Substitutions in a minibinder against a Lactobacillaceae hydrolase

The target was an alpha beta superfamily hydrolase from Lactobacillaceae, possibly a single domain of it.

Target sequence: MRKRNNVQKNGILLVGASQGGAVSALTASRHPRHIGALALMYPAFSITADAQARYSSYSQVPNRPDIFGITVGKAYYRGLFDMDLTHDATKFNGPVLIVHGQADDTVPIRYSRQAQHNFRNATLKEIPNARHGFSGADLNRSIKYMDDFVDNLKS

Starting binder sequence: MFRAIQPDDEAPLEAMADFLFEVVKEAEKEREEAGPAARSSVSFREAWEAYEKAFAAHSAEARRRGSVNPYSSGIIFYQFG

Computed backbone of the complex, before any changes:
């Protein structure tokens, strides 16, 4: 398969899991000519919705806020009430692989289904019964998907 | 070339993205200087295994402290072409 749309001027792939997936996607969306492709494992595209469900605005975030009962710094919330990760995805045209477990209770899979719809060139691989984070057979399967994806980028 | 990258888990996502982009820019400069030698000679599976070892130690320490951001994870920069 030939490269789509000449968006792969440099051969840089960003691979991110969970929060790292959201950061990788954000970076590629803001700098699409600098990034050739994305590979995202259970990317945390739910972060903004989770923040907004917990606090109504940045000014309502206390000095020692929490995410699911785990204390983080208030700075973590900066920008989350104005960020639109799914819209930003429309700005990246390179190939994207998303791998996500159907049983993920930390980041529901619906966020990756939406992201796959919004990316111009994304494939979503769903893993039955997998939760947030992969191990054993699920991890091996995800790595095989990633290997195949990278091999296609190189060809 | 590949690099495992661990952004500051307590920084805003935009700051993490800015940091990641600085890594990308430095890599582009190195590629211009090195030419074809800049491509990774390591397979993706090997890069992932190295990342997993580094991140496993980080995650275990954070888990013992009970302060792990539930979304915490790292990033691999991988040069494929």
């Amino acid at each position: 398969m030939r490269k789509r749309n000449n968006v792969q001027k440099n051969g840089i792939l960003l691979v991110g899991a969970s929060q790292g997936g959201a950061v990788s996607a954000l970076t590629a969306s803001r700098h699409p000519r600098h990034i050739g492709a994305l590979a995202l494992m259970y990317p945390a595209f739910s972060i903004t919705a989770d923040a907004q469900a917990r606090y109504s605005s940045y000014s309502q975030v206390p000095n020692r806020p929490d995410i699911f009962g785990i204390t983080v710094g208030k700075a973590y919330y900066r920008g989350l009430f104005d960020m639109d990760l799914t819209h930003d995805a429309t700005k990246f045209n390179g190939p994207v692989l998303i791998v996500h477990g159907q049983a993920d209770d930390t980041v529901p899979i619906r966020y990756s289904r939406q992201a796959q719809h919004n990316f111009r060139n994304a494939t979503l691989k769903e893993i039955p019964n997998a939760r947030h984070g992969f191990s054993g057979a699920d991890l091996n399967r995800s790595i095989k998907y990633m290997d195949d994806f990278v091999d296609n980028l190189k060809s | 070339m590949f690099r495992a990258i661990q952004p500051d888990d307590e920084a805003p996502l935009e700051a993490m993205a800015d940091f990641l982009f600085e890594v990308v820019k430095e890599a582009e400069k190195e590629r211009e200087e090195a030419g074809p030698a800049a491509r990774s000679s390591v397979s993706f599976r090997e890069a992932w295994e190295a990342y997993e070892k580094a991140f496993a130690a980080h995650s275990a320490e954070a888990r013992r402290r009970g302060s792990v951001n539930p979304y915490s994870s790292g990033i691999i920069f991988y040069q494929f072409g």

Every structure and outcome here was predicted, and none rests on a binding measurement.

We begin with E10L, in a binder loop where Glu10 only grazed the target's Gly73, Ala75 and Tyr76. Predicted binding was essentially unchanged, and the starting sequence remained the working design. The leucine reached target Val72, but the binder's neighbouring Asp9 lost its hydrogen bond to target Gln19, so a small hydrophobic gain may have been cancelled next door.

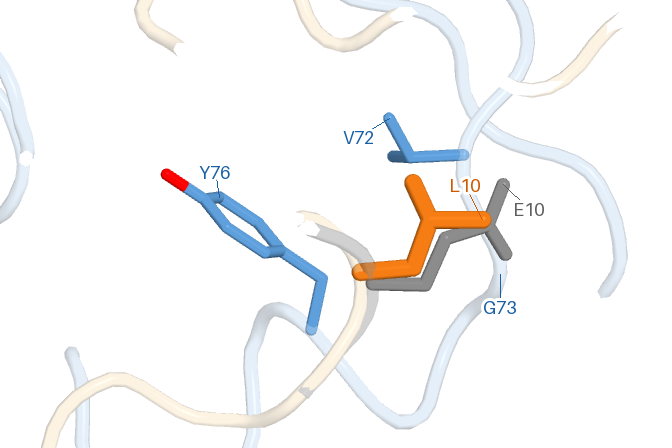
E10L near target Val72, Gly73 and Tyr76, with the old side chain gray, the new one orange and target residues blue. Here and below, any dashes link polar atoms that lie close in one sampled model; some don't hold up in repeat predictions, and the text doesn't count them.

E10I replaced the same loosely engaged glutamate with a beta-branched side chain. Predicted affinity held level, and the substitution was left behind. Isoleucine also met target Val72, which suggests that a hydrophobic contact at this spot was worth little in either shape.

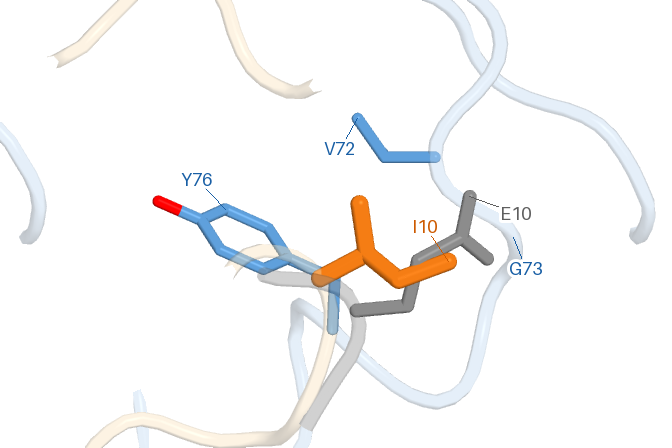
E10I beside target Val72, Gly73 and Tyr76.

The next mutant combined E14S, F21V, R45P and N69L. In the binder's first helix, Glu14 formed a salt bridge with target Arg30, and Phe21 lay against target His31 and His34. Binder Arg45, in the second helix, paired with target Asp147, while the binder's loop residue Asn69 hydrogen-bonded to target Gln19. Predicted binding was reduced, and the set was dropped. Both salt bridges and the hydrogen bond were gone, although valine still reached the histidines. Proline may also have strained the helix, but no single substitution could be blamed.

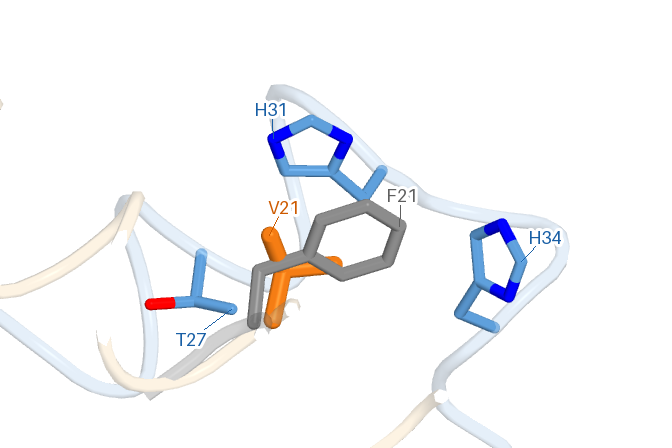
F21V with target Thr27, His31 and His34.

Y71W altered a binder loop residue with many partners. Tyr71 nestled among target Gln19, Ala44, Ile47, Ile67 and Phe68, hydrogen-bonding to target Asp50 through its hydroxyl and to target Ser18 and Gln19 through its backbone. Predicted affinity hardly moved, so tyrosine stayed. Tryptophan kept the backbone bond to Gln19 and the contacts with Gln19, Ala44 and Phe68. With a large ring in place, the other interactions seemed dispensable.

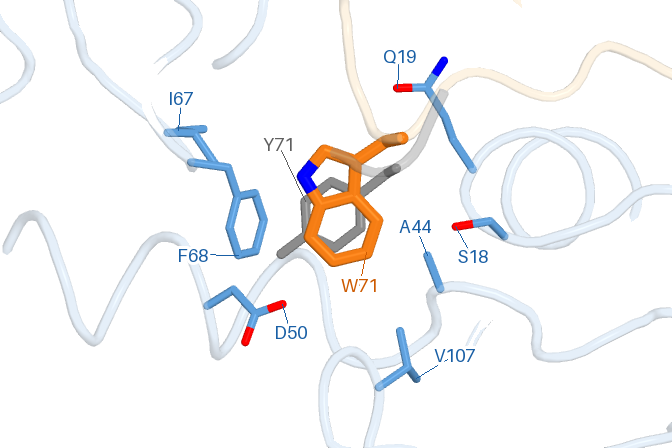
Y71W among target Gln19, Ala44, Asp50 and Phe68.

Near the binder's C-terminus, F80Q replaced a ring that touched target Gly11, Ile12, Leu13, Leu153 and Lys154, at a residue whose backbone bonded to Gly11. Predicted binding was about the same, and phenylalanine was retained. Glutamine held only the Leu153 contact. Either the ring contributed less than its contacts implied, or new hydrogen bonds elsewhere, such as binder Arg45 to target Asn140, compensated.

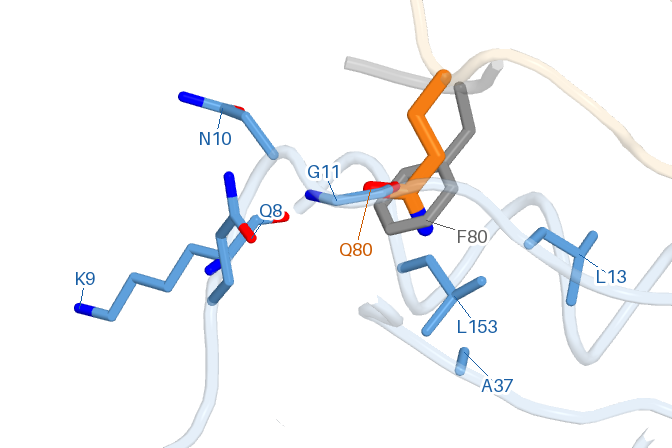
F80Q near target Gly11, Leu13 and Leu153.

F80Y added a hydroxyl to that same ring beside target Leu13 and Leu153. This left predicted affinity where it was, and the working design with it. Tyrosine reproduced the phenylalanine's contacts, backbone bond included, and its hydroxyl apparently found nothing useful to do.

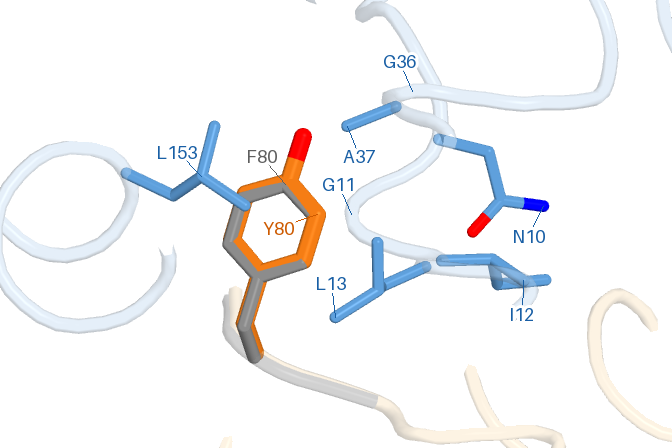
F80Y with target Gly11, Ile12, Leu13 and Leu153.

Y78W lay in the binder strand that paired with a strand of the target. Tyr78 bonded backbone to backbone with target Leu13, rested against it, and hydrogen-bonded to target Lys154. Predicted binding showed no real change, so the mutant was set aside. Tryptophan preserved the pairing and traded the Lys154 bond for contact with target Val150, which binder Phe44 no longer touched. The exchange was plausibly an even one.

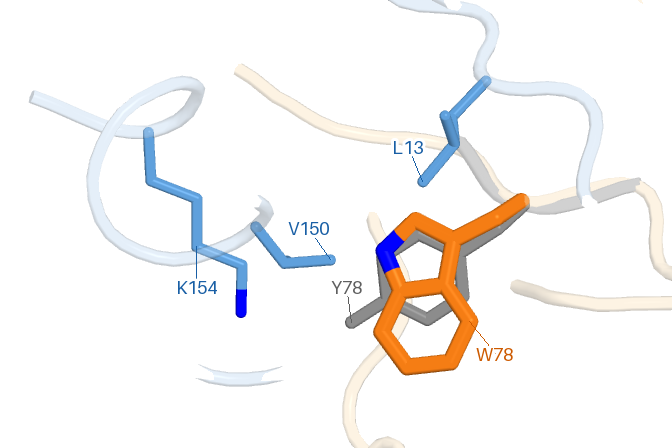
Y78W beside target Leu13, Val150 and Lys154.

Y71I put an aliphatic side chain where the binder's tyrosine had reached target Ala44, Phe68 and Asp50. Predicted affinity fell, and Tyr71 was kept. Isoleucine touched only target Gln19, and the backbone hydrogen bonds at this position disappeared. Since tryptophan had been tolerated, the site probably needed a large ring to fill it and hold the loop against the target.

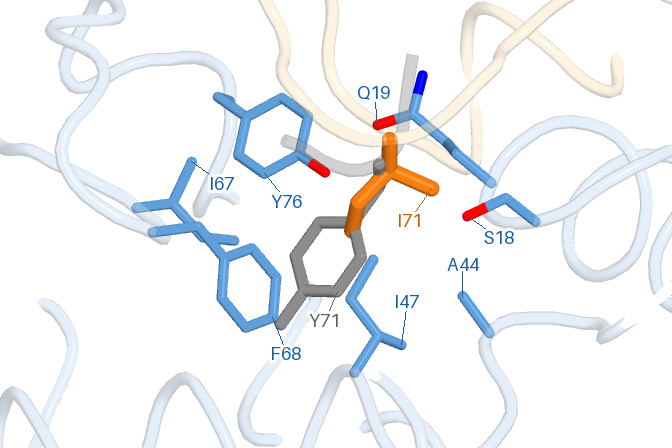
Y71I among target Gln19, Ala44, Ile47 and Phe68.

In the binder's first helix, A17E introduced a charge where alanine sat against target Leu26 and Thr27. Predicted binding was effectively unchanged, and alanine stayed. Glutamate kept those contacts while adding a salt bridge to target Arg30 and a hydrogen bond to target His31. A carboxylate must shed water to make such bonds, and that cost may have consumed the benefit.

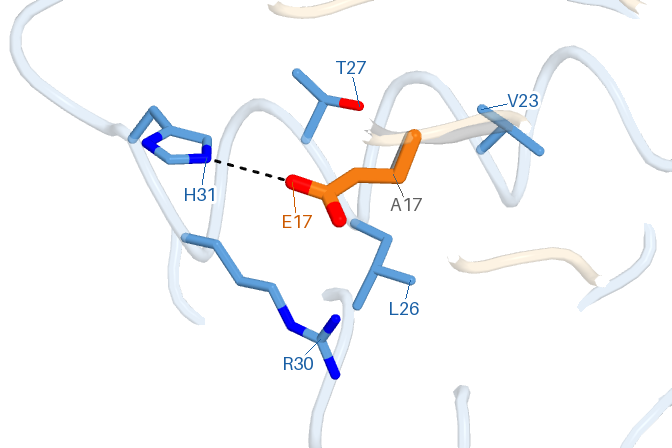
A17E with target Leu26, Thr27, Arg30 and His31.

F44M changed the binder's second helix, where Phe44 pressed against target Val15, Met146 and Val150. Predicted affinity rose, and this mutant became the working design. Methionine lay along the target helix at Met146, Asp147 and Val150. Nearby, binder Trp48 gained contact with target Met146, and binder Arg45 hydrogen-bonded to target Asn140. A flexible hydrophobic chain may have let the helices settle together more comfortably than a rigid ring did.

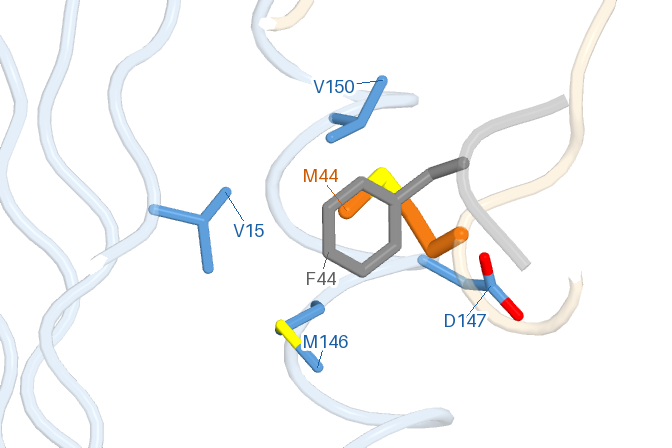
F44M near target Val15, Met146, Asp147 and Val150.

On that background, F80D placed an acid where the binder's ring touched target Gly11, Ile12, Leu13 and Leu153. Predicted binding was reduced, and the substitution was rejected. Aspartate merely brushed Gly11 and lost the backbone bond to it. Glutamine had earlier shed that bond and most of the packing without penalty, so the likelier problem was a short, charged side chain beside a hydrophobic patch.

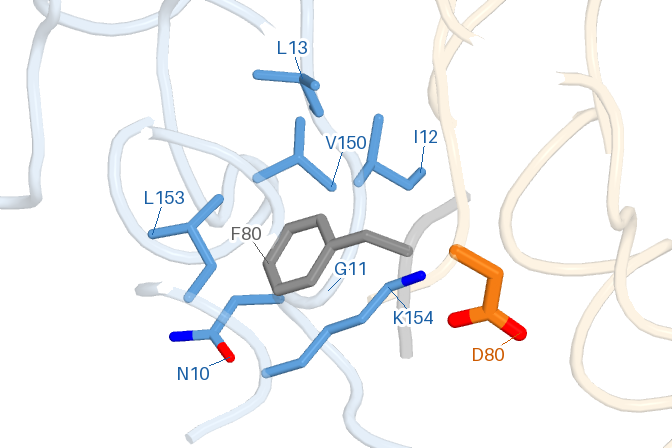
F80D beside target Gly11, Ile12, Leu13 and Leu153.

E14A, W48S, N69M and F80I arrived together. Binder Glu14 had paired with target Arg30, and binder Trp48 had spanned target Met41, Leu139, Ile143 and Met146. The binder's Asn69 made only glancing contacts, and its Phe80 covered the patch around target Leu13. Predicted affinity fell sharply, and none was carried forward. Alanine lost the salt bridge, serine reached only Ile143, methionine skimmed target Ile70, and isoleucine kept just target Leu13 and the backbone bond to target Gly11. Removing the bulky tryptophan was a plausible cause, though it was never tested alone.

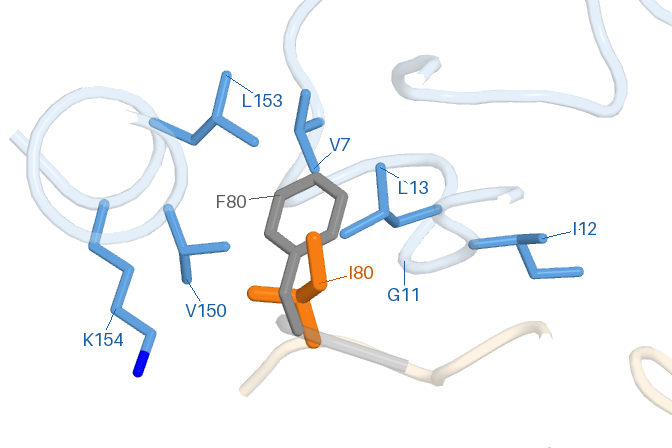
F80I with target Gly11, Ile12, Leu13 and Leu153.

S73G removed a side chain from the loop leading into the binder's pairing strand. Ser73 had touched target Ala17 and hydrogen-bonded to the backbone of target Ala17, Gln19 and Gly20. Predicted binding was improved, and Gly73 joined Met44 in the working design. Glycine itself made only light contact, but binder Gly74 now formed a backbone bond with target Ala17. The smaller, more flexible residue probably let the main chains meet directly.

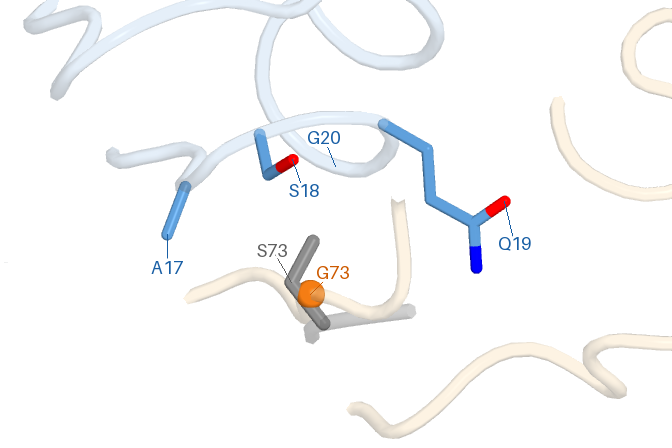
S73G against target Ala17, Ser18, Gln19 and Gly20.

Another mutant carried L13K, L20M, M44H and R45K. In the first helix, binder Leu13 sat among target Ile47, Tyr76, Leu80 and Met83, and binder Leu20 touched target Leu14 and Thr27. In the second, Met44 met target Met146, Asp147 and Val150, and Arg45 engaged target Asn140 and Ile143. The fall in predicted affinity was large, and the working design stood. Binder Lys13 bonded to target Gln19 but remained in largely hydrophobic surroundings, probably a costly place for a charge. Binder Met20 lost target Leu14, His44 lost target Met146 while bonding to target Asp151, and Lys45 had no lasting partner. Any of these could have contributed.

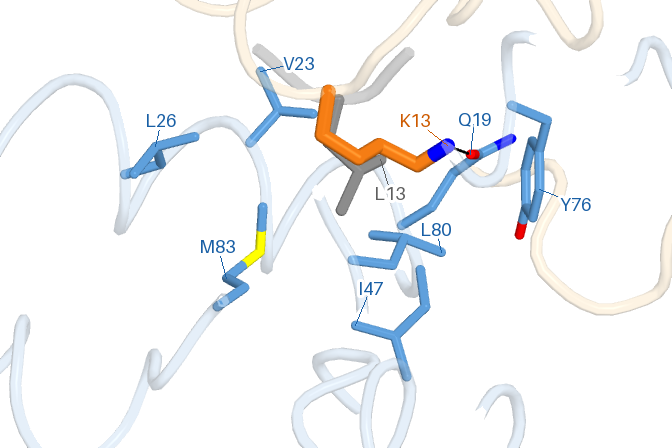
L13K among target Gln19, Ile47, Tyr76, Leu80 and Met83.

G73L added bulk where the binder's glycine lightly met the target from Ala17 to Gly20. Predicted binding was greatly reduced, so glycine remained. Leucine made contact with target Gly20 and Val23, but binder Asp9 lost its bond to target Gln19, and binder Leu13 lost target Tyr76. The order of glycine, then serine, then leucine suggested a tight space where extra bulk displaced other parts of the binder.

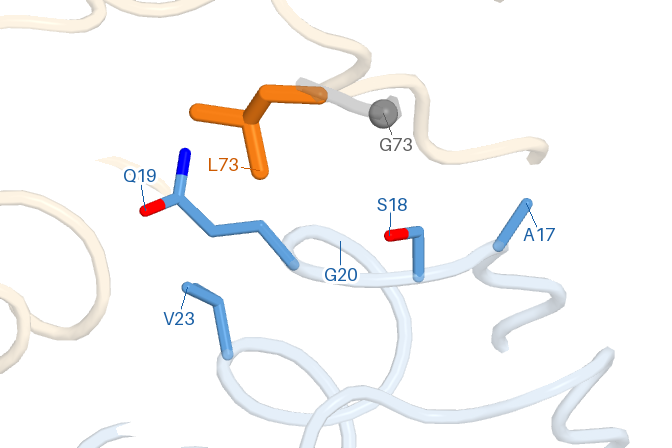
G73L near target Ala17, Gln19, Gly20 and Val23.

A4V, S41T, S59L and F77L were made as a group. The binder's Ala4, Ser41 and Ser59, in its first strand, a loop and its second helix respectively, had no persistent target contact, while Phe77 in the pairing strand touched target Ile12. Predicted affinity rose, and all four entered the working design. Leu77 reached both Ile12 and Leu14 of the target, and the other three still made no regular contact. A better fit along the strand was one explanation, but effects within the binder's own fold could not be excluded.

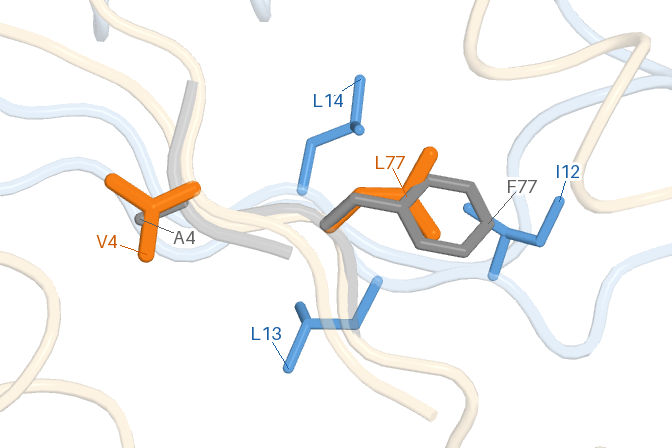
F77L and A4V, with target Ile12, Leu13 and Leu14.

P12S, F21E, W48Y and G73S came next. The binder's loop residue Pro12 had touched target Ala75 and Arg78, and its Phe21 target Thr27, His31 and His34. Binder Trp48 lay among target Val15, Met41, Leu139 and Met146, and binder Gly73 now shared a backbone bond with target Gly20. Predicted binding was reduced, and the group was discarded. Of those target partners, Ser12 kept only Arg78, Glu21 only His31, and Tyr48 only Leu139, with Ile143 added. Binder Ser73 regained its hydrogen bonds while Gly74 lost its bond to target Ala17. That fitted the earlier preference for glycine, although thinner packing at the other sites may also have mattered.

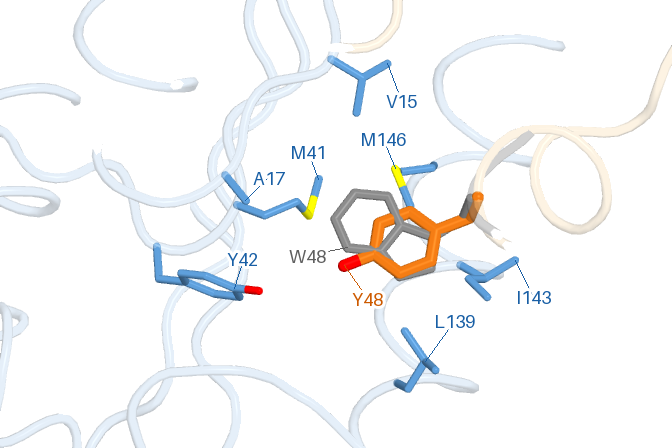
W48Y among target Val15, Met41, Leu139, Ile143 and Met146.

F80W enlarged the binder ring lying against target Gly11, Ile12, Leu13 and Leu153. Predicted affinity stayed about level, and phenylalanine was kept. Tryptophan held the existing contacts and extended to target Gly36, Ala37 and Lys154. As glutamine had suggested, the amount of packing at this end of the binder seemed to matter little.

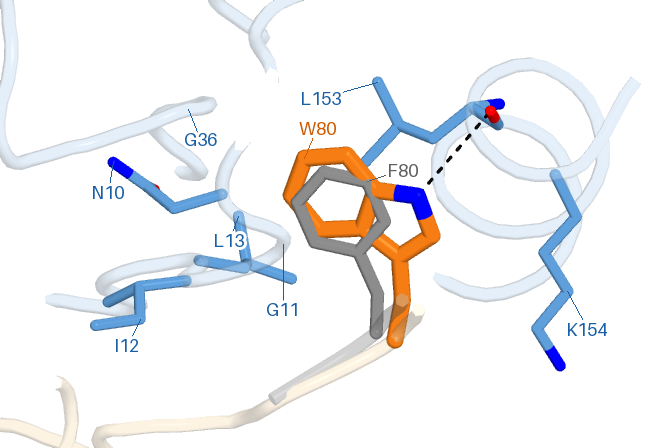
F80W with target Gly11, Leu13, Gly36, Leu153 and Lys154.

The best design of the series therefore carried A4V, S41T, F44M, S59L, S73G and F77L. Its predicted binding was greatly improved over the start, and its interface was modelled with confidence.

Final binder sequence: MFRVIQPDDEAPLEAMADFLFEVVKEAEKEREEAGPAARSTVSMREAWEAYEKAFAAHLAEARRRGSVNPYSGGIILYQFG

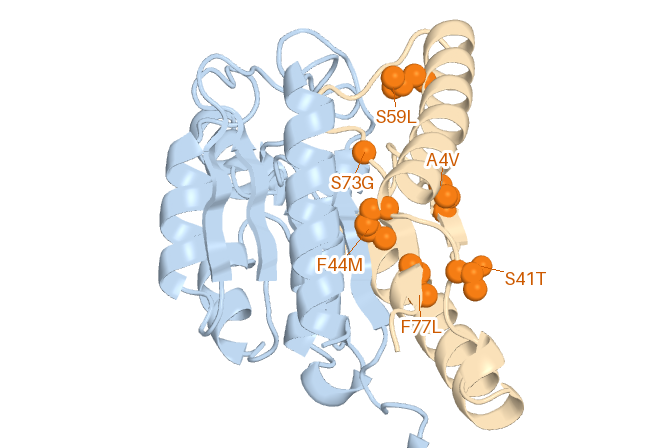
The whole final complex, with the target pale blue, the binder pale orange and side chains that differ from the start as orange spheres.

So what did this target want? The predictions favored a binder that paired backbone to backbone with it, using Ile76, Tyr78 and Phe80 against target Val15, Leu13 and Gly11. Glycine at binder position 73 appeared to extend that pairing, and position 71 needed a large aromatic, either tyrosine or tryptophan. Methionine was preferred to phenylalanine at binder position 44, facing target Met146 and Val150. Evidence from grouped substitutions, and so less certain, supported the binder's hydrophobic Leu13, Leu20, Phe21, Trp48 and Leu77, along with Glu14 and Arg45 as partners for target Arg30 and Asn140.

The predictions argued against bulk at binder position 73, isoleucine at 71 and aspartate at 80, and more tentatively against charged or small polar residues in place of the large hydrophobic ones on the helices. Added contacts at binder positions 10, 17, 78 and 80 brought no predicted gain. Close fit, sometimes from a smaller side chain, seemed to count for more than additional contact.